Changing an antibody's interface with a HicB family antitoxin

The starting design is an antibody Fv that sits across two neighboring surfaces of its target, a bacterial HicB family antitoxin from a type II toxin-antitoxin system. The heavy chain lies mainly over the target's strands, and the light chain mainly against a helix. All structures and binding effects described here come from computation, and none is a laboratory measurement.

Target sequence: MQNQYTALTKQVDGWWIGWVEEVPGVNCQEKNRTDLLESLKVTLREALAFNKQEAIDAALTGYSEEALVV

Starting design: VH: QVQLQQSGPGLVKPSQTLSLTCGISGDSVSSFIADWNWLRQSPSRGLEWLGRTYYLFSWRNDYAVSMKSRITINPDTSRNQFSLQLNSVTPEDTAVYYCARSEERSKANPGGGFGVWGRGTLVTVSS VL: QSVLTQPPSASGTPGQRVTISCSGSSSNIGLGSVNWYQQVPGKPPKLLIYYNNKRPSGVSDRFSGSKSGTSASLAISGLQSEDEADYYCEANIRSVTRIVFGGGTKLTVL

This is the structural model for those sequences.
């Protein structure tokens, strides 16, 4: 899958803070940059999994899943 | 070390706006690692999270879906506090209201808990 | 009605181990993390367990938490009279603003 996401990152007062531009709510803070990027990936996967499950639950039965390439 | 001091009236009439304030000592409302939350508790509805404000590149708010049309939470950096306004209240909004601090600090702890709480303010909505 | 289901009450005698269950769904406990709170009457809740099984500084190691599937459990070992309180579970997914509580369990120490 070719979905790319973009992190905004900033170093402030001994913290690395960041946010995924494309998915509001995916934000993290860590003591170093490597951990921040990993935390953002984990949190992003969580948000995407939740949104997918909520959409499937709302569809109940008789639905189909079709991939879109943008 | 972080402490929260709540203030605001305990009696509000139906259809009016409930307003509460939470003062912060030992931390800053603009802390990069903290979320500033409002919750409430009643016998009929139990514990409910209402919303939060936090600073991440800019001020942000997240509100419970059920409250979204009626709630506003604002930081006040000059007084180091944050507020709750809940519009168009009914007797169903009678509860003990709490402010609380939460944070997430690492990938090992992505789910934060409410680690510091105010003492609570009983708000009664009654004519 | 609470989103997460807890037994309304639990009991034990001093020294026993007691567990309190919390049942939810894939959209809360399943994908999220679980926190636990202790509330003594007249006081605000106190954080006991966060992120499923971690203890804040100052919380006794007699308290432990676990999560499996869409359920979570709080265990209290070496039960003491001061453990008598209400206990609440919370499921939390911050990134999608999903924060839900159980209805609480009143623990009585006999």
């Amino acid at each position: 899958m070719q979905n790319q996401y973009t992190a905004l990152t900033k170093q402030v007062d001994g913290w690395w803070i960041g946010w995924v531009e494309e998915v509001p709510g995916v934000n993290c803070q860590e003591k170093n940059r490597t951990d921040l990027l990993e935390s953002l990936k984990v949190t992003l996967r969580e948000a995407l999994a939740f949104n997918k499950q909520e959409a499937i639950d709302a569809a109940l039965t008789g639905y189909s899943e079709e991939a879109l390439v943008v | 070390q972080v402490q929260l001091q709540q203030s605001g009236p305990g009696l509000v009439k139906p259809s009016q706006t409930l307003s509460l304030t939470c003062g912060i000592s030992g931390d800053s409302v603009s802390s990069f690692i903290a979320d500033w939350n409002w919750l409430r508790q009643s016998p009929s509805r139990g514990l409910e999270w209402l919303g939060r404000t936090y600073y991440l590149f800019s001020w942000r708010n997240d509100y419970a879906v059920s409250m979204k049309s009626r709630i506003t939470i604002n930081p006040d950096t000059s007084r180091n506090q944050f507020s709750l306004q809940l519009n168009s209240v009914t007797p169903e909004d009678t509860a003990v209201y709490y402010c609380a601090r939460s944070e997430e600090r690492s990938k090992a702890n992505p789910g934060g808990g409410f680690g510091v709480w105010g003492r609570g303010t009983l708000v009664t909505v009654s004519s | 009605q609470s989103v997460l289901t807890q037994p309304p009450s639990a009991s034990g005698t001093p020294g026993q181990r007691v567990t309190i269950s919390c049942s939810g769904s894939s959209s809360n406990i399943g994908l999220g993390s679980v926190n636990w709170y202790q509330q003594v009457p007249g006081k605000p809740p106190k954080l006991l367990i966060y992120y499923n099984n971690k203890r804040p500084s100052g919380v006794s190691d007699r308290f432990s938490g676990s999560k499996s599937g869409t359920s979570a459990s709080l265990a209290i070992s070496g039960l003491q009279s001061e453990d008598e309180a209400d206990y609440y579970c919370e499921a939390n997914i911050r990134s999608v603003t999903r924060i839900v509580f159980g209805g609480g369990t009143k623990l009585t120490v006999l």

Residues are numbered sequentially along each chain, without an antibody numbering scheme. Heavy-chain Phe32, Ile33, Leu56 and Phe57 cover a largely hydrophobic patch that includes the target's Val12, Trp15, Ile17 and Trp19. The third heavy-chain loop forms backbone hydrogen bonds to the target's Gln29 and Glu30, and its Lys107 makes a salt bridge with Asp35. Light-chain Ser27, Leu31, Ile93, Val96 and Arg98 gather around the target's Phe50, while light-chain Arg94 and Ser95 hydrogen bond to the target's Asn27 and Glu46, respectively. Each variant is built from and compared with the best design so far, called the incumbent.

The first variant changes heavy-chain phenylalanine 32 to lysine and arginine 105 to asparagine, and it is expected to be a weaker binder. In the incumbent, Phe32 rests against the target's Val12 and Ile17, while Arg105 only grazes Gln29 and Glu30. The variant cannot be placed reliably on the target, so its contacts are unknown. A charged lysine is a plausible misfit beside hydrocarbon side chains, but either change could be responsible.

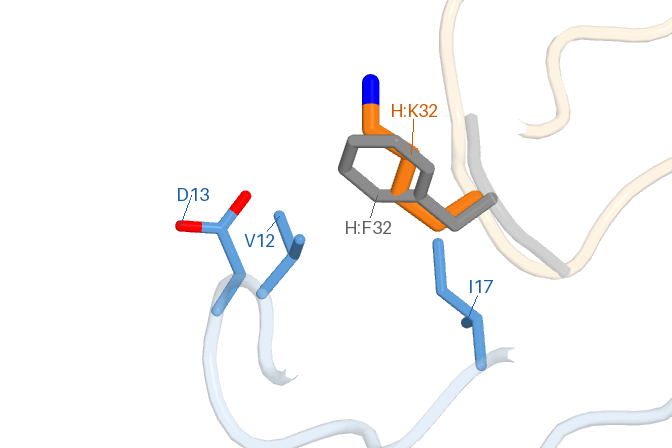
Heavy-chain phenylalanine 32 to lysine near the target's Val12, Asp13 and Ile17, with the old side chain in gray, the new one in orange and target residues in blue. The close-ups each come from a single predicted structure, whose polar contacts are dashed; the text counts only contacts that most of the models share.

Changing heavy-chain phenylalanine 32 to leucine gives a variant expected to bind about as well as the incumbent. Leucine keeps the contact with the target's Val12 but no longer reaches Ile17. An aromatic ring therefore seems dispensable here when another hydrophobic group takes its place. With no gain, the incumbent stays.

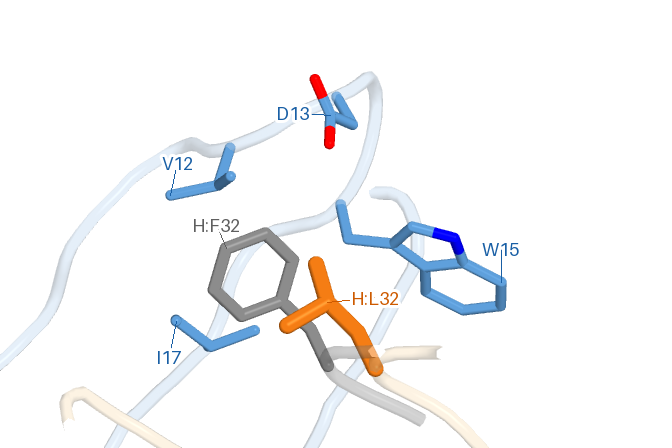
Heavy-chain phenylalanine 32 to leucine, with the target's Val12, Asp13, Trp15 and Ile17.

With heavy-chain serine 106 to valine, the design is expected to be a weaker binder. Ser106 lies at the fringe of the target's Gln29, Glu30 and Ser39, and the valine variant has no dependable modelled position. Such light contacts do not explain the loss, although a purely nonpolar side chain may be unwelcome among these polar neighbors.

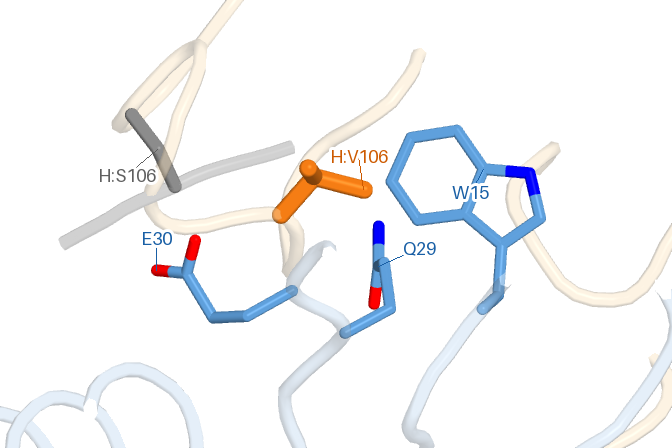
Heavy-chain serine 106 to valine, laid onto the incumbent's pose, with the target's Trp15, Gln29 and Glu30.

The next variant combines heavy-chain phenylalanine 32 to tyrosine with serine 106 to threonine, and its expected binding is essentially unchanged. Tyr32 covers the target's Val12 and Ile17 as phenylalanine does, and Thr106 settles against Gln29. Threonine resembles valine in shape but retains a hydroxyl, which suggests that polarity matters at position 106, provided the two changes are not offsetting each other. Neither is carried forward.

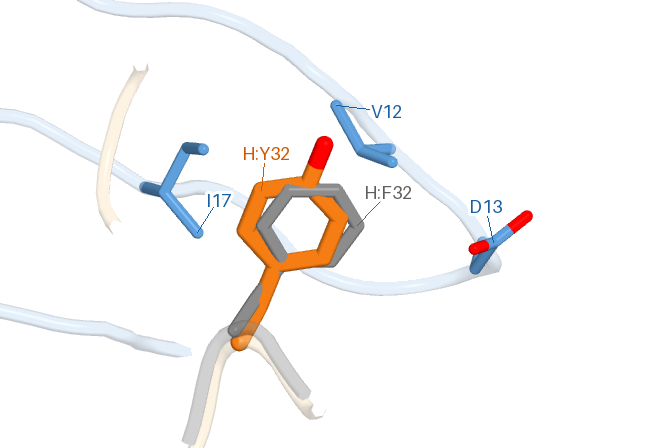
Heavy-chain phenylalanine 32 to tyrosine, with the target's Val12, Asp13 and Ile17.

Heavy-chain lysine 107 to serine, together with light-chain valine 96 to phenylalanine, is expected to make a much weaker binder. Lys107 pairs with the target's Asp35, touches Glu38 and bonds through its backbone to Glu30. Light-chain Val96 fits against the target's Ala47 and Phe50. No trustworthy structure emerges for the variant. Serine cannot supply the salt bridge, and phenylalanine may be too bulky for valine's space, but the two effects cannot be separated.

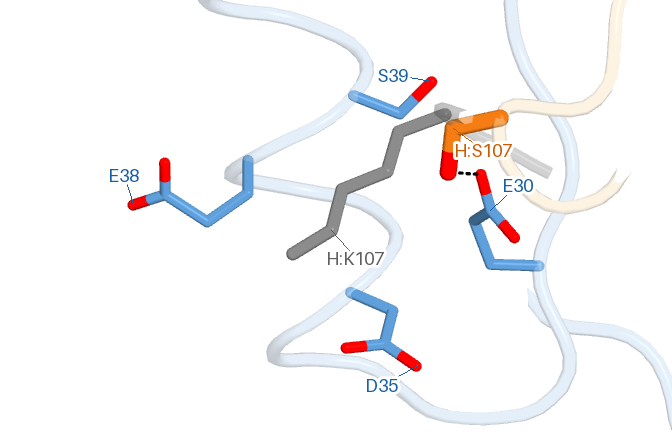
Heavy-chain lysine 107 to serine, with the target's Glu30, Asp35, Glu38 and Ser39.

A variant carrying light-chain isoleucine 93 to tyrosine and serine 95 to methionine is expected to be a weaker binder. Ile93 lies against the target's Glu46 and Phe50, and Ser95 touches Val26 while hydrogen bonding to Glu46. The variant's placement is uncertain. Both replacements are larger, and methionine lacks the hydroxyl, so crowding and a lost hydrogen bond are both possible causes.

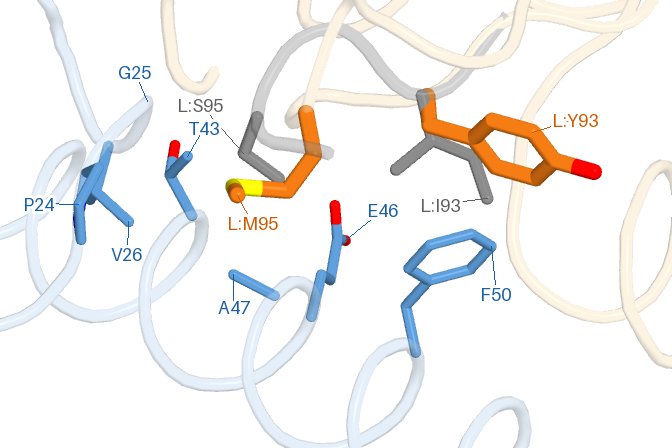
Light-chain isoleucine 93 to tyrosine and serine 95 to methionine, with target residues including Val26, Glu46 and Phe50.

When heavy-chain arginine 105 to glycine is paired with light-chain isoleucine 93 to valine, a weaker binder is expected. The incumbent's Arg105 has only glancing contact with the target, whereas its Ile93 leans on the target's Glu46 and Phe50. Again the complex cannot be modelled with confidence. Glycine may loosen the heavy-chain loop, or the shorter valine may cover the helix less well.

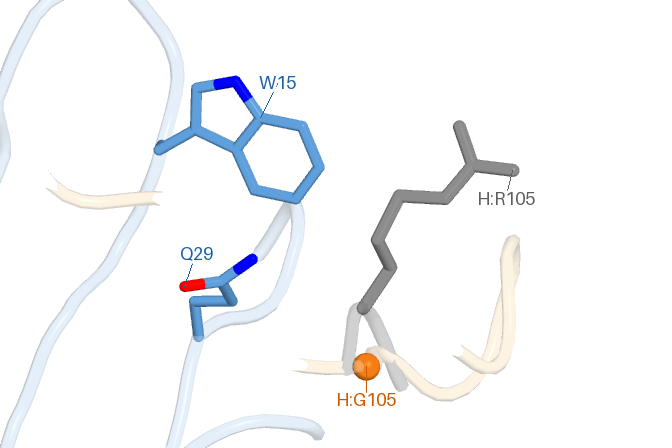
Heavy-chain arginine 105 to glycine, with the target's Trp15 and Gln29.

Changing heavy-chain phenylalanine 57 to methionine and light-chain serine 27 to leucine yields what is expected to be a much stronger binder. Phe57 lies across the target's Leu8, Lys10, Ile17, Gly18 and Trp19, and the flexible Met57 occupies much the same area, meeting Thr9, Lys10, Ile17 and Trp19. On the helix, light-chain Ser27 touches only Phe50, whereas Leu27 also reaches Gln53 and Glu54. Heavy-chain Phe32 picks up a contact with the target's Asp13 as well.

Leucine can bury both an aromatic face and the hydrocarbon portions of polar side chains, so wider coverage of the helix is a reasonable explanation. Neither change is tested alone, however, and the credit belongs to the pair. This variant becomes the incumbent.

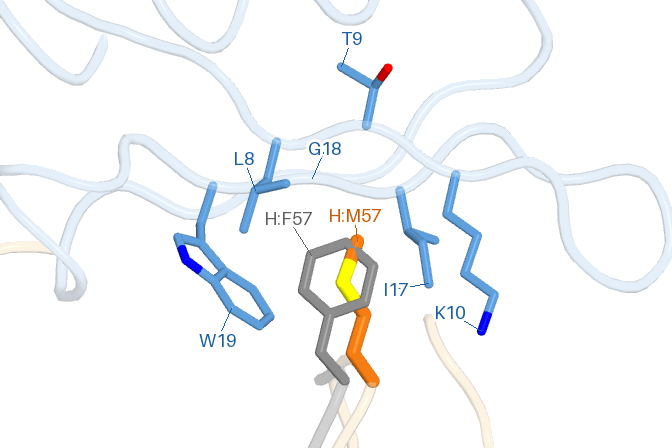
Heavy-chain phenylalanine 57 to methionine, with the target's Leu8, Thr9, Lys10, Ile17, Gly18 and Trp19.

On this background, heavy-chain phenylalanine 32 to lysine plus lysine 107 to glutamate is expected to give a much weaker binder. Phe32 now spans the target's Val12, Asp13, Trp15 and Ile17, of which Lys32 retains only Val12. Glu107 keeps the backbone hydrogen bond to the target's Glu30 but loses lysine's contact with Ser39, and heavy-chain Arg105 loses its hydrogen bonding to Gln29. Since Leu32 is tolerated with similarly limited contact, charge is the likelier problem: a positive group beside a hydrophobic patch, a negative group near the target's acidic residues, or both.

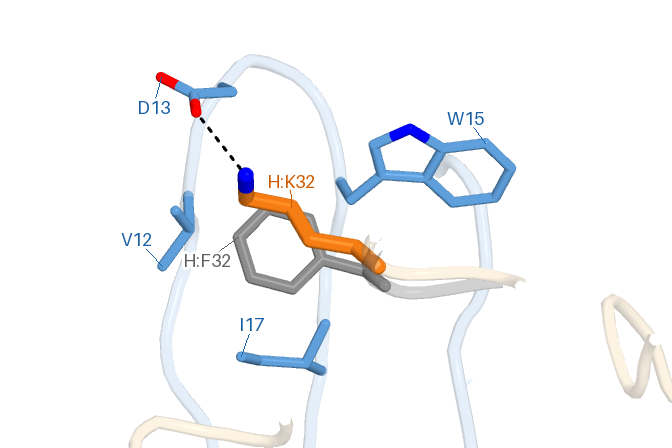
Heavy-chain phenylalanine 32 to lysine, with the target's Val12, Asp13, Trp15 and Ile17.

The single change of heavy-chain glutamate 104 to methionine is expected to produce a stronger binder. In the incumbent, Glu104 has no persistent contact with the target, while Met104 rests against Gln29. Heavy-chain Tyr54 gains a hydrogen bond to the target's Asn27, and Arg105 gains a salt bridge with Glu46 while giving up a bond between its backbone and that of Gln29. Heavy-chain Phe32 and Leu56 lose their respective contacts with the target's Asp13 and Trp19. Replacing an unpaired negative charge with a neutral, adaptable side chain probably suits this acidic target. Met104 joins the incumbent.

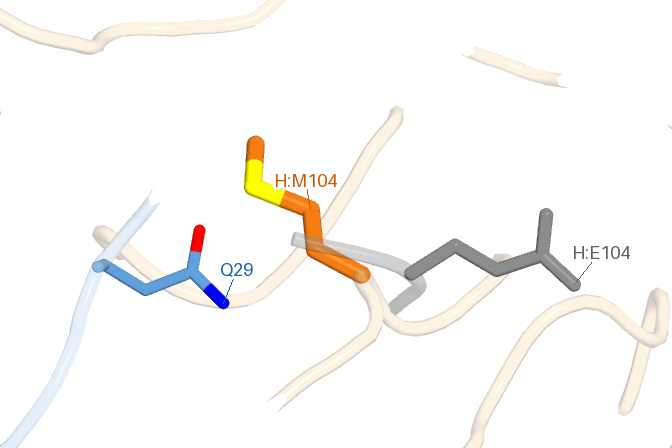
Heavy-chain glutamate 104 to methionine, with the target's Gln29.

Next come light-chain isoleucine 93 to lysine and serine 95 to lysine, and the result is expected to be a much weaker binder. The original residues provide packing against the target's Glu46 and Phe50 and a hydrogen bond to Glu46. The variant finds no reliable binding position. Although lysine might seem a natural partner for glutamate, nearby opposite charge apparently does not compensate for the close fit of the original pair.

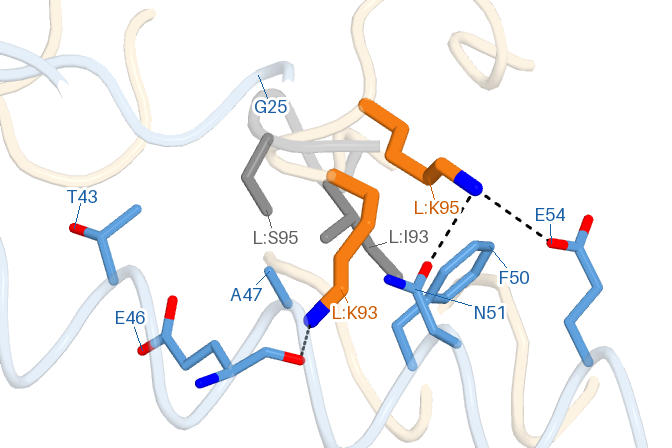
Light-chain isoleucine 93 to lysine and serine 95 to lysine, with target residues including Thr43, Glu46, Ala47 and Phe50.

Light-chain arginine 98 to tyrosine leaves expected binding about level with the incumbent's. Both side chains lie against the target's Phe50. Arginine's flat guanidinium group and tyrosine's ring can each cover an aromatic surface, which may explain the even exchange. Arg98 is retained.

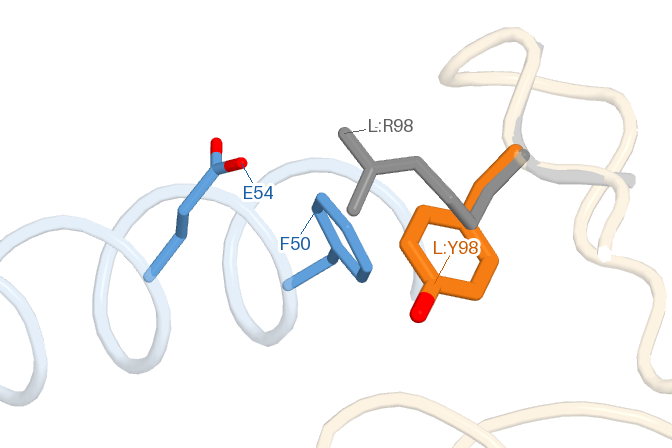
Light-chain arginine 98 to tyrosine, with the target's Phe50 and Glu54.

The variant with light-chain isoleucine 93 to valine and serine 95 to methionine is expected to be a much weaker binder. Val93 still meets the target's Phe50 but falls short of Glu46. Met95 touches the target's Thr43, Glu46 and Ala47, yet forfeits serine's hydrogen bond. The disturbance spreads: heavy-chain Tyr54 and light-chain Arg94 lose their hydrogen bonds to the target's Asn27, and light-chain Val96 leaves Ala47. The added bulk seems to come at the expense of a polar network, though the share due to each change is unknown.

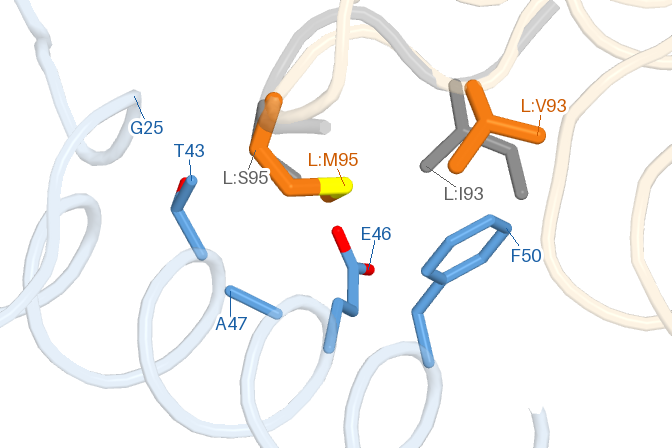
Light-chain isoleucine 93 to valine and serine 95 to methionine, with target residues including Thr43, Glu46, Ala47 and Phe50.

Heavy-chain arginine 105 to serine, combined with serine 106 to threonine, is expected to make a weaker binder. Ser105 still bonds to the target's Gln29 through the backbone, but the salt bridge to Glu46 disappears. Thr106 sits closer against the target's Gln29 and Glu30 than serine does. Elsewhere, heavy-chain Ile33, Leu56 and Lys107 gain packing, while Tyr54 loses its bond to the target's Asn27 and Met57 draws away from Leu8 and Thr9. Because threonine appears tolerated in an earlier variant, losing arginine is the more likely cause.

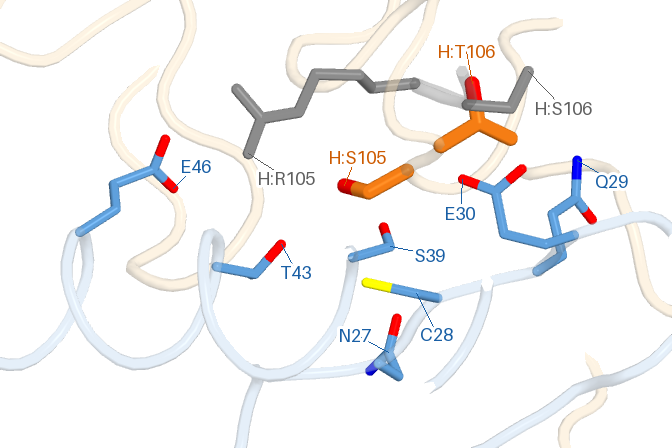
Heavy-chain arginine 105 to serine and serine 106 to threonine, with target residues including Gln29, Glu30 and Glu46.

With heavy-chain leucine 56 to isoleucine and arginine 60 to asparagine, the design is expected to be a stronger binder. Ile56 keeps leucine's contacts with the target's Ile17 and Asn27 but not Cys28. Arg60 hydrogen bonds to the backbone of the target's Pro24, whereas Asn60 merely brushes Trp19. Heavy-chain Met57 also loses touch with the target's Thr9. These mostly diminished contacts do not account for the improvement, and neither change can be credited alone. Both are carried forward.

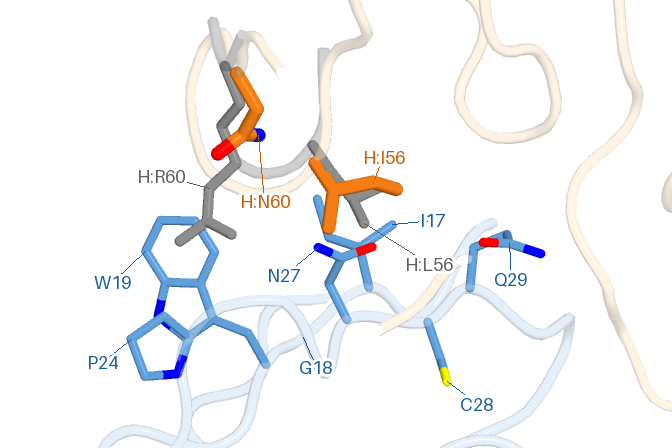
Heavy-chain leucine 56 to isoleucine and arginine 60 to asparagine, with target residues including Ile17, Trp19, Pro24, Asn27 and Cys28.

This incumbent is the best design overall. It carries heavy-chain Ile56, Met57, Asn60 and Met104 with light-chain Leu27, has a confidently modelled interface, and is expected to be a much stronger binder than the starting design.

Final design: VH: QVQLQQSGPGLVKPSQTLSLTCGISGDSVSSFIADWNWLRQSPSRGLEWLGRTYYIMSWNNDYAVSMKSRITINPDTSRNQFSLQLNSVTPEDTAVYYCARSEMRSKANPGGGFGVWGRGTLVTVSS VL: QSVLTQPPSASGTPGQRVTISCSGSSLNIGLGSVNWYQQVPGKPPKLLIYYNNKRPSGVSDRFSGSKSGTSASLAISGLQSEDEADYYCEANIRSVTRIVFGGGTKLTVL

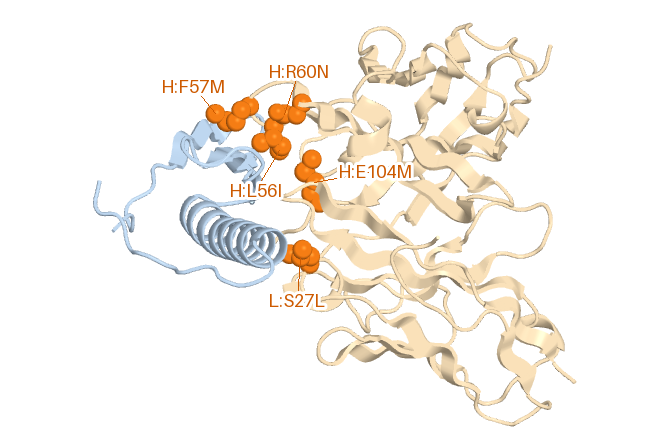
The whole final complex, with the target in pale blue, the binder in pale orange and side chains that differ from the start as orange spheres.

For this target, the predictions favor hydrophobic cover on two surfaces. Over the strands bearing the target's Val12, Trp15, Ile17 and Trp19, heavy-chain position 32 accepts phenylalanine, leucine or tyrosine, with isoleucines at 33 and 56 and methionine at 57 completing the cover. Around the target's Phe50, the favored arrangement is light-chain Leu27, Leu31, Ile93 and Val96, with arginine or tyrosine at 98.

Between and beside these surfaces, the predictions favor well-placed polar groups. Heavy-chain Tyr54 and light-chain Arg94 bond to the target's Asn27, light-chain Ser95 and heavy-chain Arg105 engage Glu46, and heavy-chain Lys107 pairs with Asp35. Heavy-chain position 104 does better with methionine than glutamate, and 106 appears to prefer a small hydroxyl side chain to valine. On the evidence of paired changes, the predictions argue against lysine at heavy-chain 32, removing or reversing the positive charges at heavy-chain 105 and 107, replacing light-chain Ile93, and introducing larger side chains at light-chain 95 or 96.